Designing an antibody Fv against a minor tail protein

The target is a minor tail protein from unclassified Caudoviricetes, or possibly one domain of it: MFELVLCFPFGKGGRSDSVERISAGHVPQMGSTLNIDGGRRNGSWKVEHIGQTVTDGVLKNEIYVYLEESD

Starting Fv, with VH and VL each numbered sequentially: VH: QVQLVESGPEMRKPGESLKISCKTSGYTFTNYYIAWVRQLPGKGLQWMGIISPSDGETRYHPSVQGHVTMSTDSSLTTAYLQWSSLKASDTGIYYCARVKRERPNLLVFDSWGQGTLVTVSS VL: DIQLTQSPDSLAVSLGERATINCKSSQSLLPPGLNRSRLAWYQHKSGQPPKLLFFWASTRASGVSDRFSGSGSGTDFTLTIDNLQAEDVALYYCQHDDNGYLNFGQGTKLEIK

Here is the predicted structure of the unmutated complex.
Amino acid sequence: MFELVLCFPFGKGGRSDSVERISAGHVPQMGSTLNIDGGRRNGSWKVEHIGQTVTDGVLKNEIYVYLEESD
Amino acid sequence: QVQLVESGPEMRKPGESLKISCKTSGYTFTNYYIAWVRQLPGKGLQWMGIISPSDGETRYHPSVQGHVTMSTDSSLTTAYLQWSSLKASDTGIYYCARVKRERPNLLVFDSWGQGTLVTVSS
Amino acid sequence: DIQLTQSPDSLAVSLGERATINCKSSQSLLPPGLNRSRLAWYQHKSGQPPKLLFFWASTRASGVSDRFSGSGSGTDFTLTIDNLQAEDVALYYCQHDDNGYLNFGQGTKLEIK
């Protein structure tokens, strides 16, 4: 299981410090669409960038998924 | 071409209200944010706040939070900055700027208005 | 809050020489999972609105002379102007983006010596 840290841009009901953490068995592809159903982040979001961190020789479980609004 | 045209110079006394405007053209208004940046006498540029025209979300610099109000009118493609009660220390030049998101998530000021001189004196 | 401190506050440089302006951030400007820092540079000439020079610290904005360069990462950044020209006299500012909170450094005044 991966922990995805969804990073939203300023606007559209979201705060810049607002991330949403979700569990996933799969990492989304660059350029794919995440549809969020419900809540203040309801809508269609394009995956703009994906990043991970290695700390002290250990690949962290968190995967940062940077999103932009999709039409 | 992208244009931001600000309202003309203003002279006021302390305690008076003021609303200045920033008329935009040449782009889809709701696709970009609008920011206000001021330069007080003898000071550098100070970001005042940012507003999203698509949903009305705002951020204010703490030094102006509660003192100014930003708004937009999408039908007029216009942004506004207003004071209910001006202070002499508000004297300065006020710029509006279009805010572009450089992917994935860096906000920059890529187009600017010409600046509005606001003079507040007794 | 993230603070940007520029150095020097002012400098005078002879025509044709190199000007160097530094910007230091109180916290790292590298977003998690990215290798590009959230920093931009602006030129502000008297009587004109500011002009974007660089974003992502080192990416040149359209219409900016190749005499200008931006460098640095994390907390330490540099704007360099080679072969200084008279039209380069201006105030220069760095700017960060902390999730919709956008602040400038205090500015650096560049003059011809």

All structures and outcomes here are computed predictions, and none comes from a laboratory measurement.

What does VH N31Q + VL L34Y do to the starting design? Predicted affinity is higher, and this variant becomes the working design. The tyrosine keeps leucine's contacts with target H49 and Y66 and adds a hydrogen bond to target E48, which leucine's side chain cannot make. VH position 31 has no steady contact before or after, so the tyrosine is the likelier cause, though it is not tested alone.

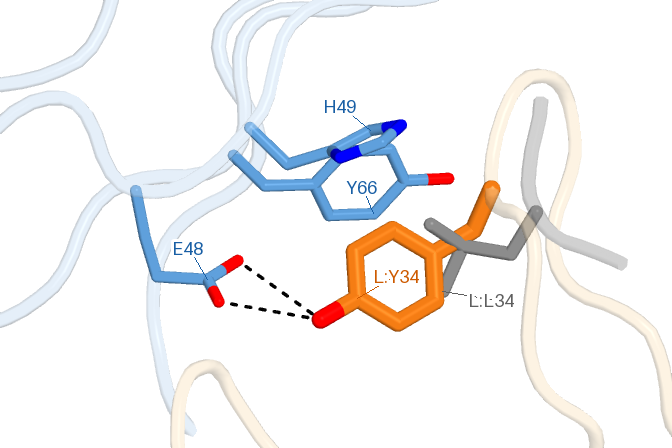
VL L34Y, with the old side chain gray, the new one orange, and target E48, H49 and Y66 blue. The close-ups each come from a single predicted structure, whose polar contacts are dashed; a bond that most other predictions lack is treated as absent in the text.

How does VH R59P + VL G33I compare with the working design? It is expected to be a much weaker binder. Beforehand, VH R59 only grazes the target, while the backbone of VL G33 hydrogen-bonds to target H49. The variant has no reliable modelled placement, but proline could distort the VH backbone, and isoleucine could crowd a turn suited to glycine.

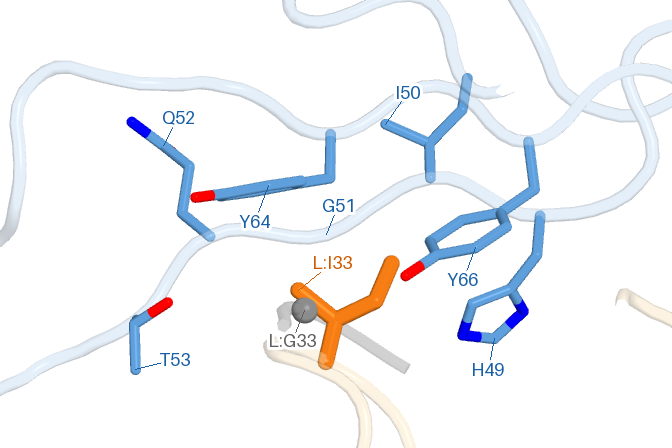
VL G33I beside target H49, G51, Y64 and Y66.

What follows from VL P32L + Y34I + N99W? Predicted affinity is lower. VL L32 preserves proline's contacts with target Y64 and Y66, but VL I34 loses the hydrogen bond to target E48. VL W99 trades target S16 for C7, S18 and V19, and the binder shifts. The added hydrophobic contact apparently fails to offset the losses.

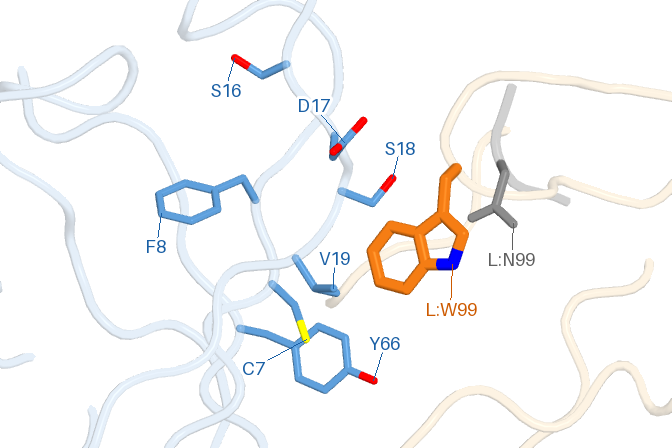
VL N99W near target C7, S16, S18 and V19.

How does VH N105F + VL Y34W fare? This pair is expected to give a weaker binder. VH N105 touches target P9 and hydrogen-bonds to the target F10 backbone, whereas phenylalanine rests against target Y66. The tryptophan retains only target H49, giving up E48 and Y66. Losing a hydrogen bond at each position plausibly explains the decline.

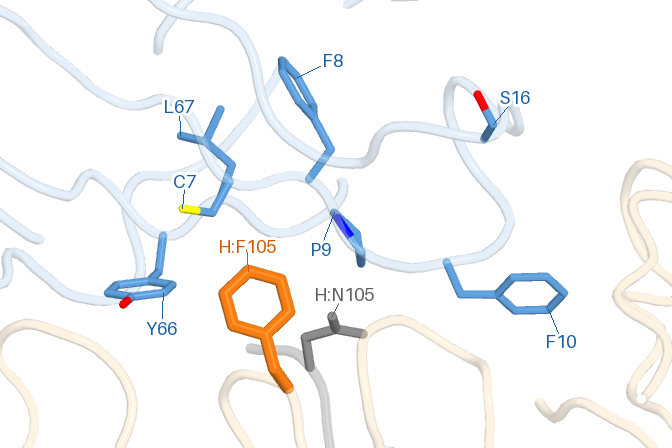
VH N105F with target P9, F10 and Y66.

What happens with VH R59F + VL G33P? Predicted affinity is far lower, and no dependable binding geometry emerges. VH R59 has little contact to lose, while VL G33 has its backbone hydrogen bond to target H49. Proline restricts the backbone and lacks an amide hydrogen, so it may disrupt that bond, although the phenylalanine could also be responsible.

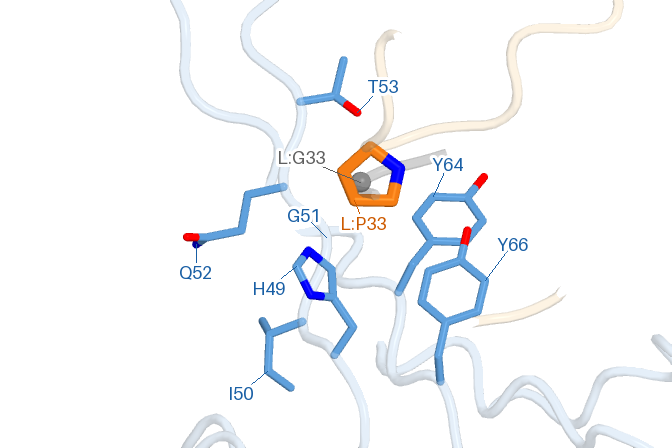
VL G33P beside target H49, G51, Y64 and Y66.

What is the effect of VH P104Y + N105H + L106F, all in CDR-H3? The variant is expected to be a stronger binder and becomes the working design. The binder shifts, and VH position 104 exchanges target E48 for H49 while keeping Y66. VH H105 gives up asparagine's bond to target F10 but nestles among target C7, F8, P9 and Y66, hydrogen-bonding to target E68 and the L67 backbone. A ring with polar nitrogens seems well suited there. VH position 106 makes no lasting contact either way.

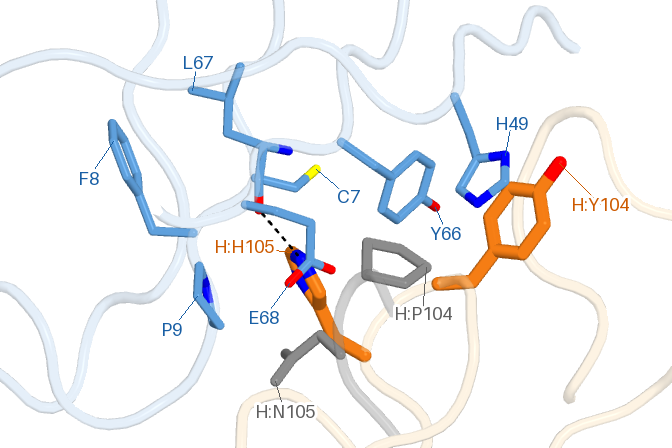
VH N105H and P104Y with target C7, F8, P9, H49, Y66, L67 and E68.

Where does VH R101H + Y104P lead? Predicted affinity is about unchanged, and the working design stays. The histidine replaces arginine's contact with target P9 and salt bridges to target E68 and E69 with a hydrogen bond to E68. The restored proline keeps target Y66 but loses H49. A new salt bridge from VH R103 to target E48 may compensate.

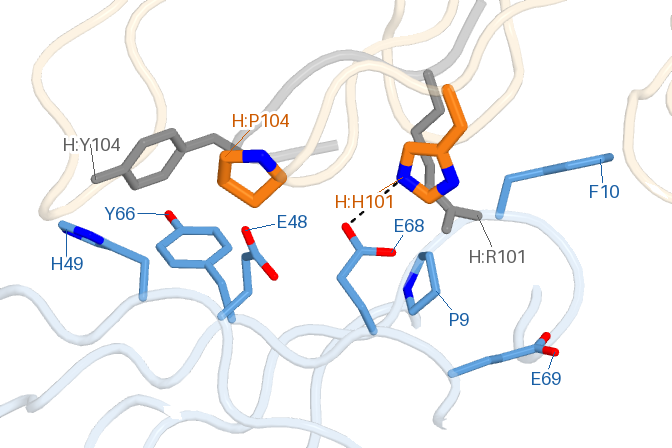
VH R101H and Y104P near target P9, H49, Y66, E68 and E69.

What does VH F29D + VL N35P do? It lowers predicted affinity. Neither position steadily touches the target before or after, so the contacts do not explain the result. Swapping an aromatic residue for a charged one, or introducing proline, might disturb the shape of the binding loops.

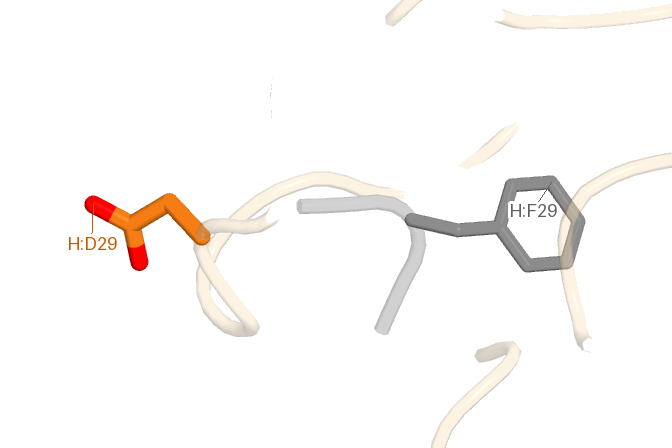
VH F29D, with the old binder overlaid on the new pose and no target residue near enough to draw.

How does VH E102G + VH R103V + VL S58T turn out? A much weaker binder is expected. The valine touches target H49 as arginine does, the glycine merely brushes target E68, and VL position 58 stays out of contact. Nearby, VH R101 loses its salt bridge to target E69. A looser CDR-H3 is possible, but these modest contact changes hardly account for so large a drop.

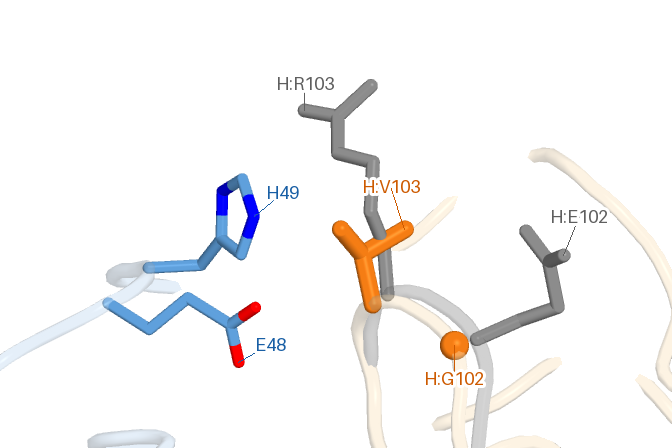
VH R103V and E102G with target E48 and H49.

What comes of VH D55Y + R59L in CDR-H2? Predicted affinity is higher, and both substitutions enter the working design. Aspartate touches only target G11, while the larger tyrosine also reaches target K12 and E69. Leucine gives up arginine's hydrogen bond to the target R15 backbone but stays against target F10, a natural partner for a nonpolar side chain. Either substitution, or both, may supply the gain.

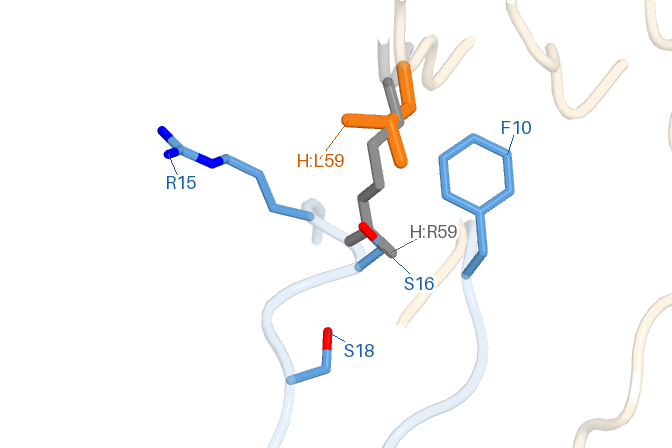
VH R59L near target F10, R15, S16 and S18.

How does VH S52A + E57G + R101F compare? It is expected to bind much more weakly, and the complex cannot be modelled with confidence. In the working design, VH S52 and E57 flank target F10, with VH E57 extending to target G11 and G14, while VH R101 pairs with target E69. Trimming two side chains and removing that positive charge probably strips away several supports together.

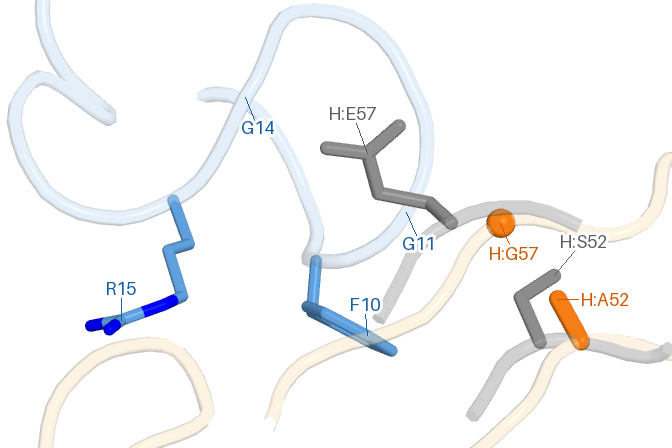
VH E57G and S52A with target F10, G11, G14 and R15.

What about VH S52N + L59I? Predicted affinity is lower. Both positions still touch target F10, and isoleucine adds target R15. However, VH Y55 loses target G11 and VH E57 loses target G14, suggesting that even conservative changes in shape can unsettle the fit of neighbouring residues.

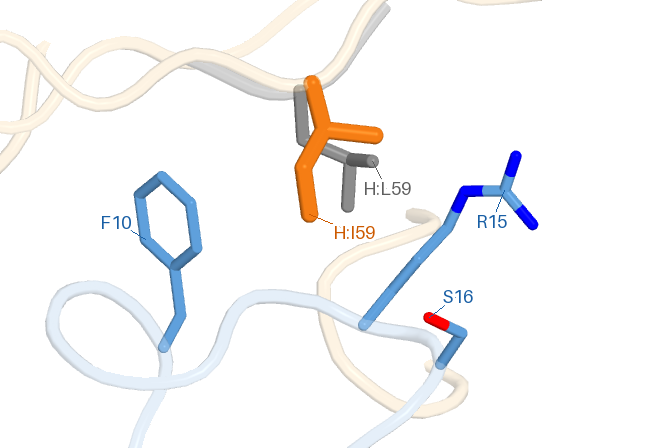
VH L59I beside target F10, R15 and S16.

What results from VH H105I + VL Y101H? The variant has much lower predicted affinity. Isoleucine keeps only target Y66, losing histidine's contacts with target C7, F8 and P9 and its hydrogen bond to the L67 backbone. The binder shifts, and although VL H101 turns a glancing contact with target S16 into a hydrogen bond, this seems too little to compensate.

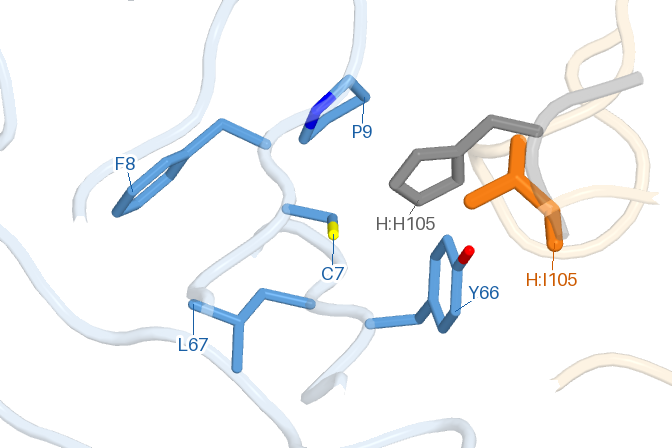
VH H105I among target C7, F8, P9, Y66 and L67.

How does VH Y33R + E57L perform? It is expected to be a far weaker binder. Like tyrosine, the arginine touches target F10 and bonds to its backbone, and it adds a salt bridge to target E69. Leucine keeps target G11 but loses F10 and G14, while VH S52 also parts from target F10. The fit around this target loop appears to matter more than an extra charge pair.

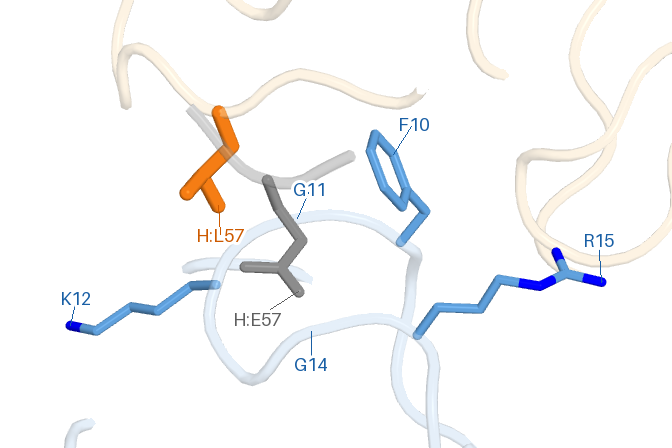
VH E57L near target F10, G11 and G14.

What is the outcome of VH S52L + VL G100Y? Predicted affinity is much lower. VH position 52 moves from target F10 to G11. Where glycine only skims target S16, tyrosine reaches target P9, F10 and S18 and hydrogen-bonds to the F10 backbone, while VH Y55 loses target E69. The contacts alone do not explain the large drop, though crowding around target F10 might.

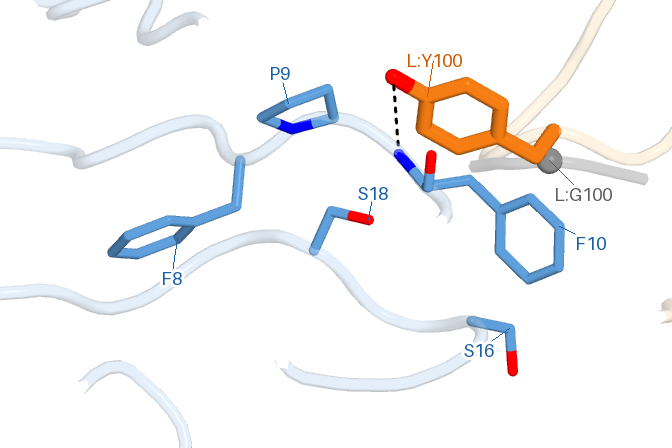
VL G100Y with target P9, F10, S16 and S18.

The best design overall carries VH N31Q + D55Y + R59L + P104Y + N105H + L106F and VL L34Y. Its predicted affinity is much higher than the starting design's, and its interface is modelled with moderate confidence.

Its sequence is: VH: QVQLVESGPEMRKPGESLKISCKTSGYTFTQYYIAWVRQLPGKGLQWMGIISPSYGETLYHPSVQGHVTMSTDSSLTTAYLQWSSLKASDTGIYYCARVKRERYHFLVFDSWGQGTLVTVSS VL: DIQLTQSPDSLAVSLGERATINCKSSQSLLPPGYNRSRLAWYQHKSGQPPKLLFFWASTRASGVSDRFSGSGSGTDFTLTIDNLQAEDVALYYCQHDDNGYLNFGQGTKLEIK

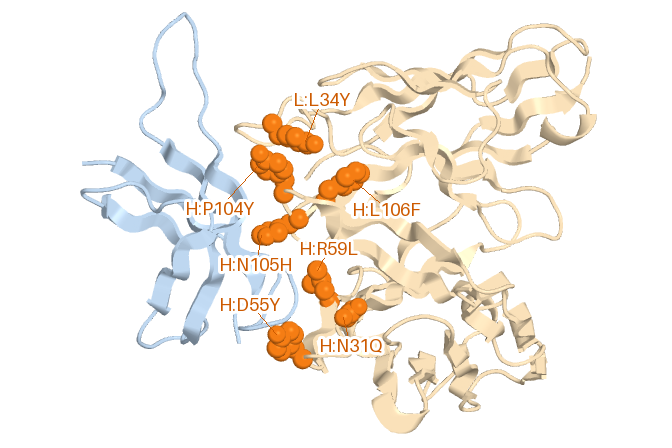
The whole final complex, with the target pale blue, the binder pale orange and side chains that differ from the start as orange spheres.

Against this target, the predictions favor a close fit around target F10 and its adjoining loop. VH Y33 offers a ring and a hydrogen bond, VH I50 and L59 offer nonpolar surface, and VH S52 stays small, while aromatic VH Y55 and long, polar VH E57 reach along the loop. They also favor a hydrogen-bonding ring at VH 105, between target P9, Y66 and L67. VH R101 meets the acidic target E68 and E69 region, and VH R103, VH Y104 and VL P32 cover target H49, Y66 and Y64, although VH R101H + Y104P is tolerated.

Because substitutions come in groups, advice on any single position is an inference. The predictions favor keeping glycine at VL 33 and tyrosine at VL 34. They disfavor extra bulk at VH 52 or VL 100, purely hydrophobic side chains at VH 57 or 105, and drastic changes to loop residues, even those that do not touch the target.